Editing a minibinder against Janibacter barstar

A tryptophan, the largest of the amino acids, sits in a helix of the barstar from Janibacter, a few residues ahead of a loop crowded with aspartate and glycine. That barstar was our target, and the binder was a helical miniprotein of 65 residues. Every structure and every effect on binding described here was predicted by computation, and none was measured.

Here is the target: MGLYVKYNVGVAGLIAVADIAFPELMEVDGLVFIKARYAGFSQKTLDDWRERLGDDGAALARVVNNFVVWDELDVDGDGDDISDVMAAEFIAECWRARAAADFPDRNIVVEVVDQYGPTVVMYEPNV

And here is the starting binder: SEKATRKRMRAAFDEFAAEHGRGDPLEQAEKLVEYLKARGFSSEEADRFRDHFEMLFDRYQRAAQ

Folding the sequences together gives this model.
Amino acid sequence: MGLYVKYNVGVAGLIAVADIAFPELMEVDGLVFIKARYAGFSQKTLDDWRERLGDDGAALARVVNNFVVWDELDVDGDGDDISDVMAAEFIAECWRARAAADFPDRNIVVEVVDQYGPTVVMYEPNV
Amino acid sequence: SEKATRKRMRAAFDEFAAEHGRGDPLEQAEKLVEYLKARGFSSEEADRFRDHFEMLFDRYQRAAQ
Repeated sequence: MGLYVKYNVGVAGLIAVADIAFPELMEVDGLVFIKARYAGFSQKTLDDWRERLGDDGAALARVVNNFVVWDELDVDGDGDDISDVMAAEFIAECWRARAAADFPDRNIVVEVVDQYGPTVVMYEPNV
Repeated sequence: SEKATRKRMRAAFDEFAAEHGRGDPLEQAEKLVEYLKARGFSSEEADRFRDHFEMLFDRYQRAAQ
């Protein structure tokens, strides 16, 4: 394990993992977003999603705040899903900790769902 | 397996987006679904992930900027 990390992950890899696991969060119009992912959408695209979602803030947050393991990481297509699910659960626990630290008075939910493989989603439920 | 199929779909997305990835994400996602069907992916597999492909096209366009 140590040699694997040294030669296959390295310092840059660890920093990339930290950016995935503990992303900077922001609040826009009362909704909590992962900053880098929110910034990745044009305002037109966000407006289009809002129109289709009927002003459902939790649904919009789910569109922005997700991590699809099979799309965002290089996975062994011939292997089982155990490590993939473990990666998603690890990321989810990290997102929960970041959200609780940044927004301790909010009810922010982070879930691992099976939507295109193991997927981490973060949103705040509407009443 | 489903995982191997999804990895192949992502590779097809990357290829398609390099040629056709500029434009309305919804329209491009619909074109990719038809492209996948033409390449032998099942209709159920391709149609199931249409909304996901739309999201990927939007992210791809941002990364290319």

The starting binder had no reliable placement on the target. A script chose the edits and applied each set to the best design so far, which we will call the working design.

Trial 1 made E54V and R62K in the binder's third helix, and computed binding stayed about level. Neither version settled into a dependable pose, so there were no contacts to compare, and the edits were dropped.

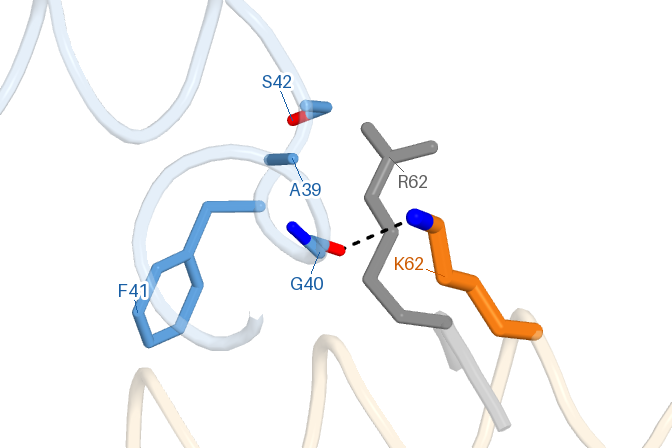
Binder edit R62K with target A39, G40, F41 and S42, showing the old side chain in gray, the new one in orange and the target's residues in blue. The close-ups each come from a single predicted structure, whose polar contacts are dashed; only those that persist from model to model count as bonds in the text.

Trial 2 tried R62V alone, which was about equal by the score. Trading a long, charged side chain for a small hydrophobic one left the placement uncertain, and the starting sequence remained the working design.

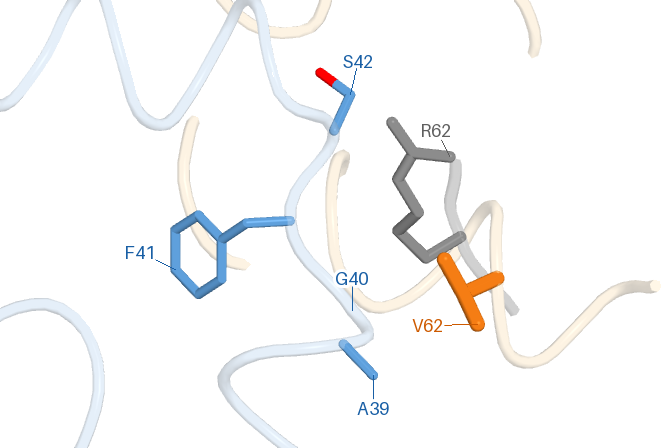
Binder edit R62V with target A39, G40, F41 and S42.

Trial 3 paired H52K with R62Q and was predicted to make little difference to binding. These third-helix edits also gave no pose that could be trusted, and neither was kept.

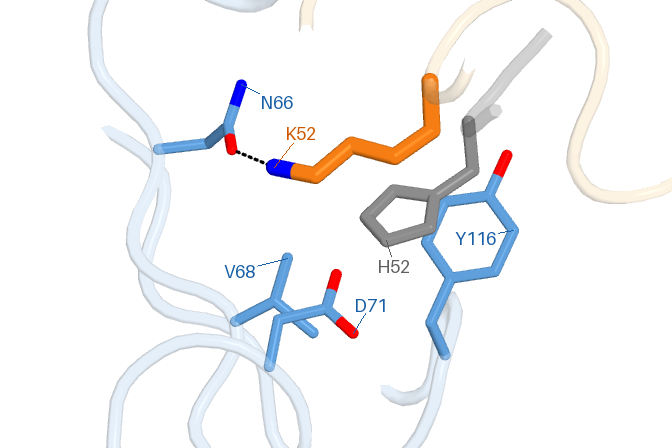
Binder edit H52K with target N66, V68, D71 and Y116.

Trial 4 combined A4R in the first helix with F49M and M55I in the third, and computed binding went up. The binder now had a credible pose. Its R4 formed a salt bridge with D78 in the target's acidic loop, its M49 lay against target Y116, and its I55 met target F41. Pairing opposite charges and covering aromatic rings with hydrophobic side chains both made chemical sense, but we cannot credit any one edit. All three entered the working design.

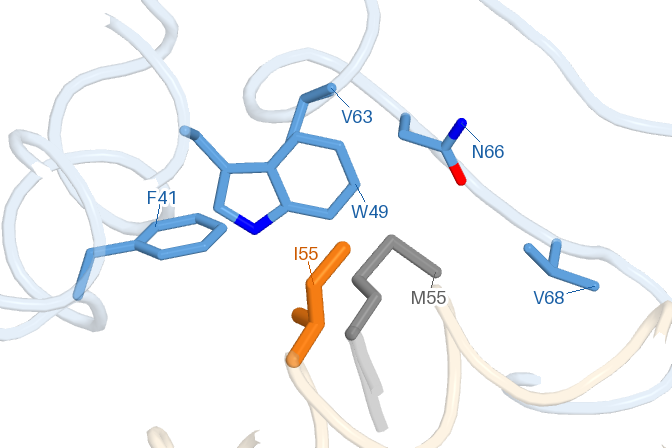
Binder edit M55I with target F41, W49, V63, N66 and V68.

Trial 5, E54D in the third helix, was predicted to diminish binding greatly. The binder's glutamate had rested against target W49 and formed a salt bridge with target R52. With aspartate, the pose became uncertain. Aspartate has the same charge but is one carbon shorter, so reach probably mattered here. The working design kept E54.

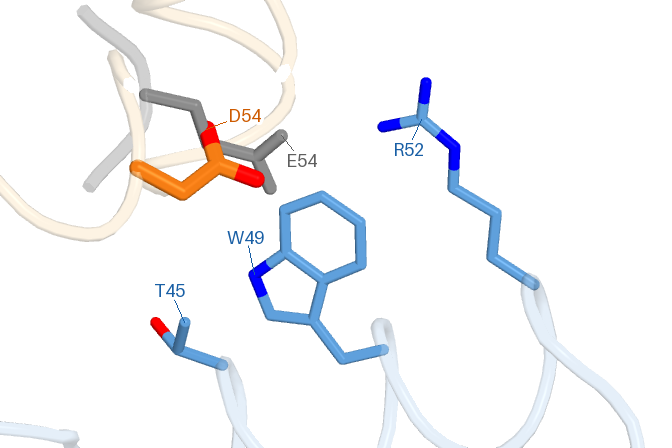
Binder edit E54D with target T45, W49 and R52.

Trial 6 made E2K and E45Q, with no appreciable change in computed binding. Near the start of the binder's first helix, E2 had touched target W70 and Y116. Lysine kept the first contact, lost the second and added a salt bridge to target D114. In the third helix, Q45 lost the glutamate's faint contact with target Y116. Gains and losses may have cancelled, and both edits were set aside.

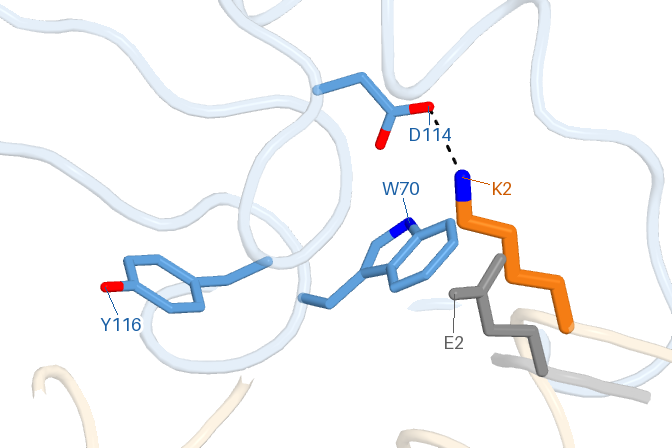
Binder edit E2K with target W70, D114 and Y116.

Trial 7, R48M in the third helix, was inferior by the score. The arginine had lain against target Y116, whereas methionine only grazed it. Arginine often pairs well with an aromatic ring, and loosening that contact may have outweighed two gains elsewhere: a salt bridge from binder R59 to target E72, and a hydrogen bond from binder R62 to the backbone of target G40. The binder retained R48.

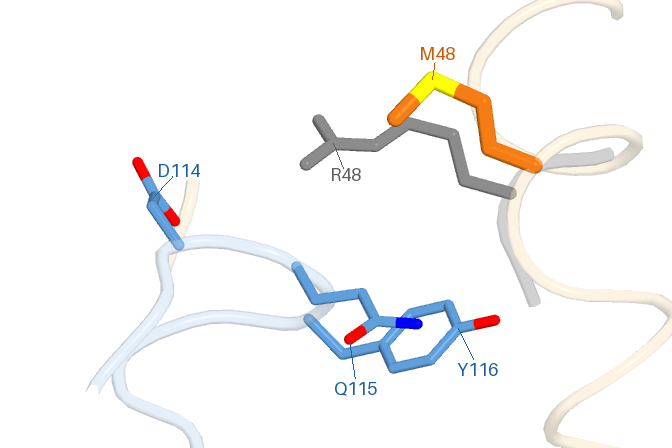
Binder edit R48M with target D114, Q115 and Y116.

Trial 8 made K3M in the first helix, and computed binding went down sharply. Consider what this lysine had been doing. It nestled against target W70, V75 and G77, hydrogen-bonded to the backbone of target D76, G79 and D80, and formed salt bridges with target D81 and D84. Methionine can mimic lysine's hydrophobic stem but lacks its charged, hydrogen-donating tip, which probably explains why no reliable pose remained. The lysine stayed.

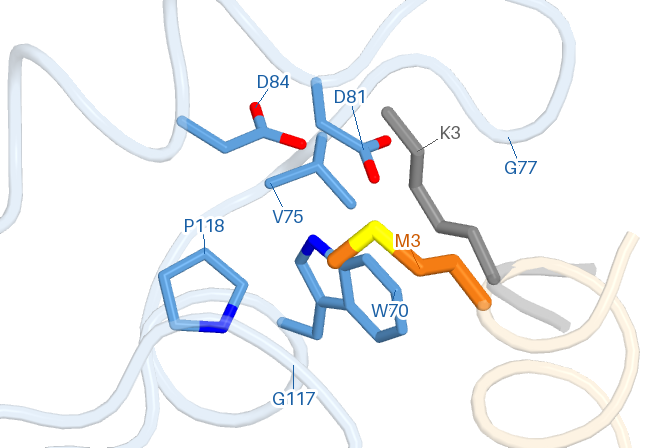
Binder edit K3M, laid onto the earlier design's pose, with target residues including W70, V75, G77, D81 and D84.

In trial 9, E2L and K3R together were predicted to diminish binding. The binder's L2 held on to target W70 but lost Y116. Its R3 preserved the salt bridges to target D81 and D84, yet lost the backbone hydrogen bond to target D80 and leaned on target G79 in place of V75 and G77. Arginine's broad tip may have fitted the loop less neatly, although the leucine could also have been responsible. Neither was carried forward.

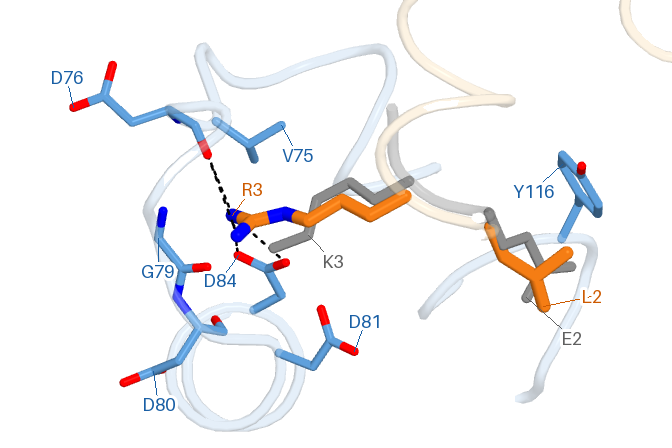
Binder edits K3R and E2L with target V75, D76, G79, D80, D81, D84 and Y116.

Trial 10 put P25H into the second helix, and computed binding went down. The proline had only brushed target T45, yet with histidine the binder could no longer be placed reliably. So light a contact does not explain the result; perhaps proline's rigidity helped shape the binder itself. The edit was discarded.

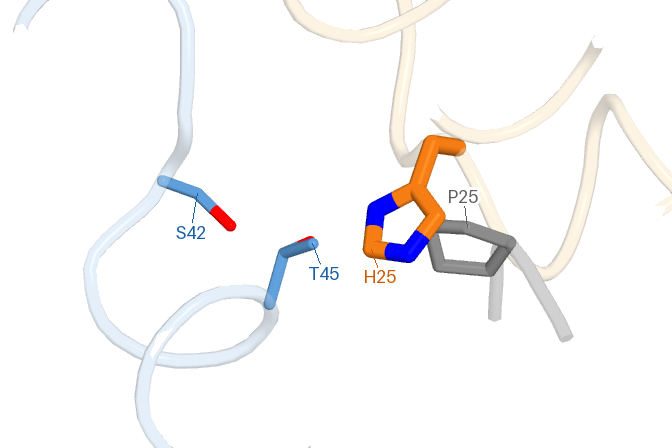
Binder edit P25H with target S42 and T45.

Trial 11 changed the next residue, L26G, and came out roughly even by the score. The leucine's marginal contact with target R52 disappeared, while binder D51 gained a salt bridge to that same arginine. The leucine apparently contributed little, or the new bridge compensated. The working design was unchanged.

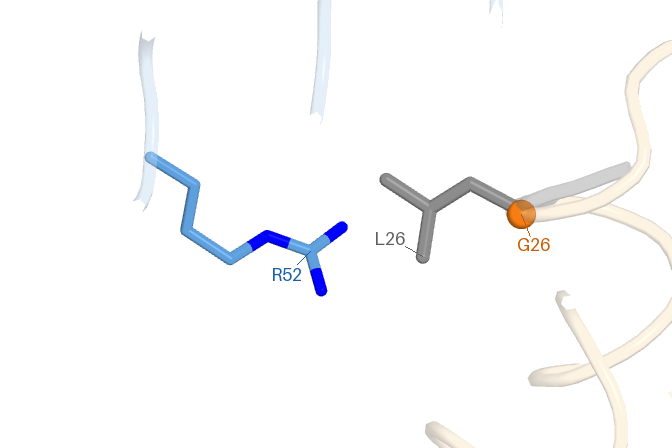
Binder edit L26G with target R52.

Trial 12, R6Y in the first helix, was predicted to boost binding. The arginine had sat against target W70 and Y116. Tyrosine kept both neighbours and also reached target D71, touching it and forming a hydrogen bond. An aromatic ring with a hydroxyl at its tip plausibly suited this mix of rings and an acid. Elsewhere, binder K7 gained contact with target G77, and binder H52 lost its own hydrogen bond to target D71. The tyrosine joined the working design.

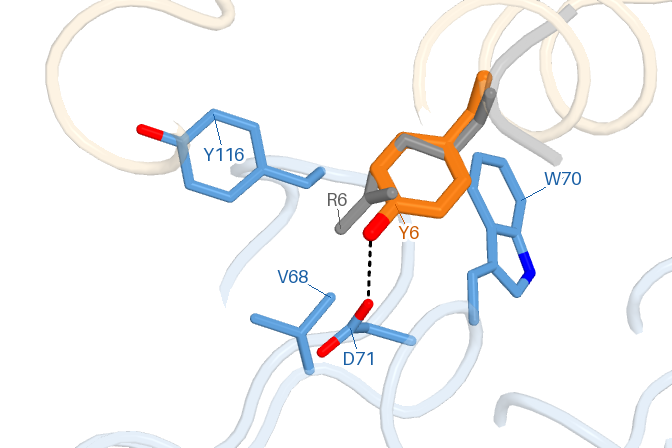
Binder edit R6Y with target V68, W70, D71 and Y116.

Trial 13 reversed a charge in a binder loop with D24K and proved inferior by the score. The aspartate had formed a salt bridge with target K44, despite lying near the similarly charged target D48. Lysine replaced that bridge with two neighbouring positive charges, the likely reason for the setback. The binder kept D24.

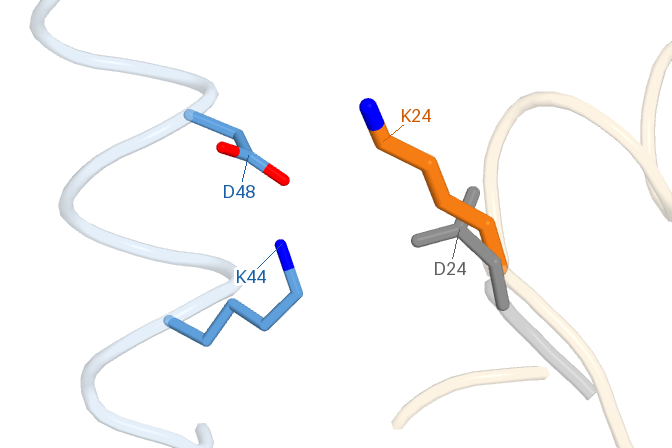
Binder edit D24K with target K44 and D48.

Trial 14 reversed a charge in the first helix with E2R, and computed binding went up. The glutamate had touched target W70 while sitting close to another acid, target D114. Arginine kept the tryptophan contact and turned that repulsion into a salt bridge. Recall, though, that lysine made the same bridge in trial 6 without a predicted gain, so the bridge alone may not be the explanation. The side chain's shape, the accompanying E45Q or the earlier background could have made the difference. E2R was carried forward.

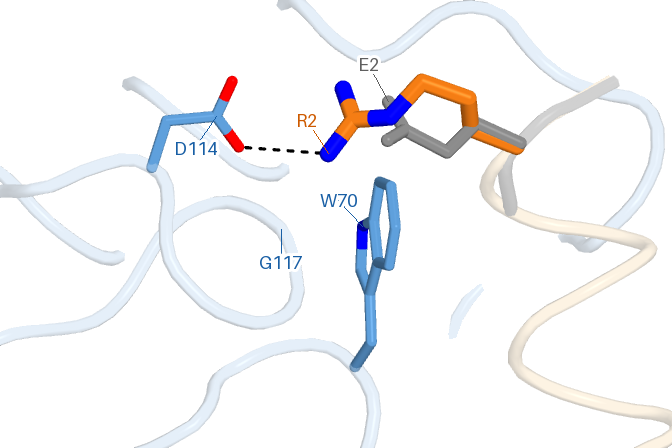
Binder edit E2R with target W70, D114 and G117.

Trial 15 made R59Q and R62V near the end of the third helix, and the pair was superior by the score. Binder R59 had been close to the like charge of target R37; glutamine removed that pairing and lightly touched target G40 and F41. Binder R62 had contacted target F41 and S42 and hydrogen-bonded to the backbone of target A39. Valine gave up that bond but fitted against target G40, F41 and S42.

Other contacts shifted too. Binder K7 reached target V75, binder I55 reached target W49, and binder H52 regained its hydrogen bond to target D71 while leaving target V68. Binder D24 was also no longer near target D48. Less repulsion and closer packing may both have helped, but we cannot divide the credit. R62V alone had changed little in trial 2, though that binder lacked a settled pose. Both edits entered the working design.

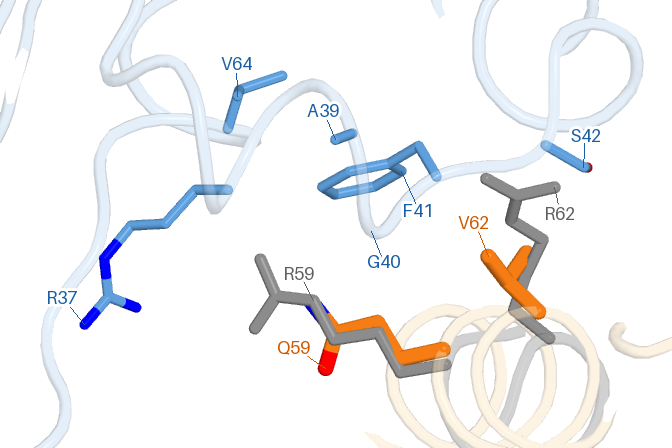
Binder edits R62V and R59Q with target R37, A39, G40, F41, S42 and V64.

Trial 16 combined R2K, R4E and V62Q, and computed binding went down steeply. By now the binder's R2 only skimmed target W70, and lysine restored both a fuller contact there and the salt bridge to target D114. However, binder E4 faced target D78 with a like charge where there had been a salt bridge, and binder Q62 kept target S42 but lost G40 and F41. Binder K7 also slipped off target V75, and binder D58 no longer lay against target S42. The charge reversal and the lost packing were the likelier causes, though neither was tested alone. All three edits were dropped.

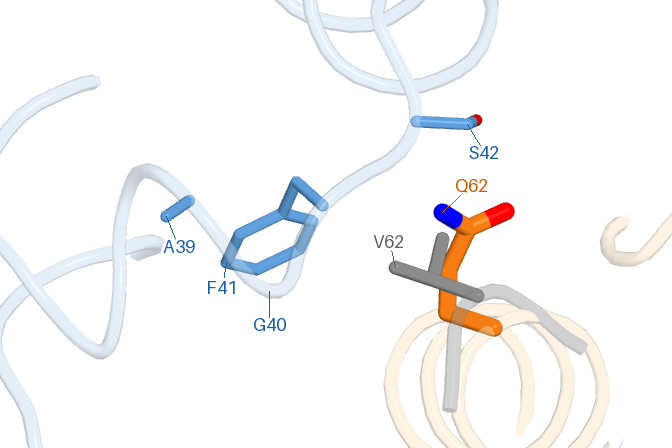
Binder edit V62Q with target A39, G40, F41 and S42.

Trial 17 combined Y6K, I55M and V62H and was far inferior by the score. The binder's K6 still touched target W70 and Y116 but lost the tyrosine's contact and hydrogen bond with target D71. Its M55 kept target F41 while exchanging W49 for V63, and its H62 touched only target G40. Binder K3 picked up target V75 as binder K7 lost it, and binder H52 parted from target Y116. The fit seems to have suffered in several places at once, so no single edit can take the blame. None was kept.

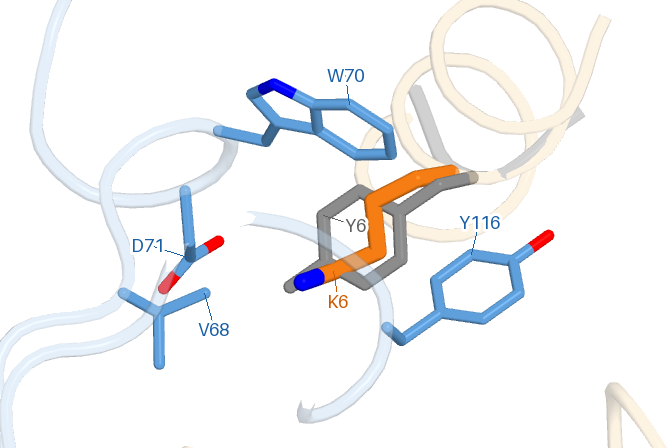
Binder edit Y6K with target V68, W70, D71 and Y116.

The best design overall was therefore the one from trial 15, carrying E2R, A4R, R6Y, F49M, M55I, R59Q and R62V. It was far superior to the start by the score, and its interface was predicted with confidence.

Its sequence was: SRKRTYKRMRAAFDEFAAEHGRGDPLEQAEKLVEYLKARGFSSEEADRMRDHFEILFDQYQVAAQ

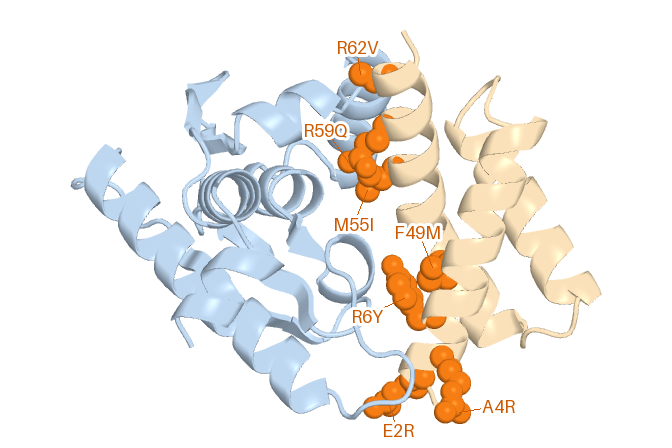
The whole final complex, with the target in pale blue, the binder in pale orange and the side chains that differ from the start as orange spheres.

So what did this target want from a binder? On the binder's first helix, the predictions favored positive charges facing the acidic loop, above all a lysine at position 3 that could reach both the loop's backbone and target D81 and D84. Arginines at binder positions 4 and 10 paired with target D78 and D71, respectively, although position 10 was never varied. At position 6, the predictions favored tyrosine, lying against target W70 and Y116 and hydrogen-bonding to target D71. Arginine was preferred to glutamate at position 2, even though its salt bridge did not persist.

On the binder's third helix, the predictions favored arginine at 48 and a full-length glutamate at 54, the latter reaching target W49 and R52. Hydrophobic side chains were favored too, though only as parts of combined edits: methionine at 49 against target Y116, isoleucine at 55 against target F41 and W49, and valine at 62 against target G40, F41 and S42. Binder H52 and D58 supplied modelled hydrogen bonds, the first to target D71 and the second to target S42 and T45. In the binder's loop, aspartate at 24 suited target K44.

The predictions argued against removing the charge at binder position 3, shortening the acid at 54, and placing lysine at 24, histidine at 25 or methionine at 48. More tentatively, because these edits came in groups, they disfavored arginine at 3, an acid at 4, lysine at 6 and larger polar side chains at 62.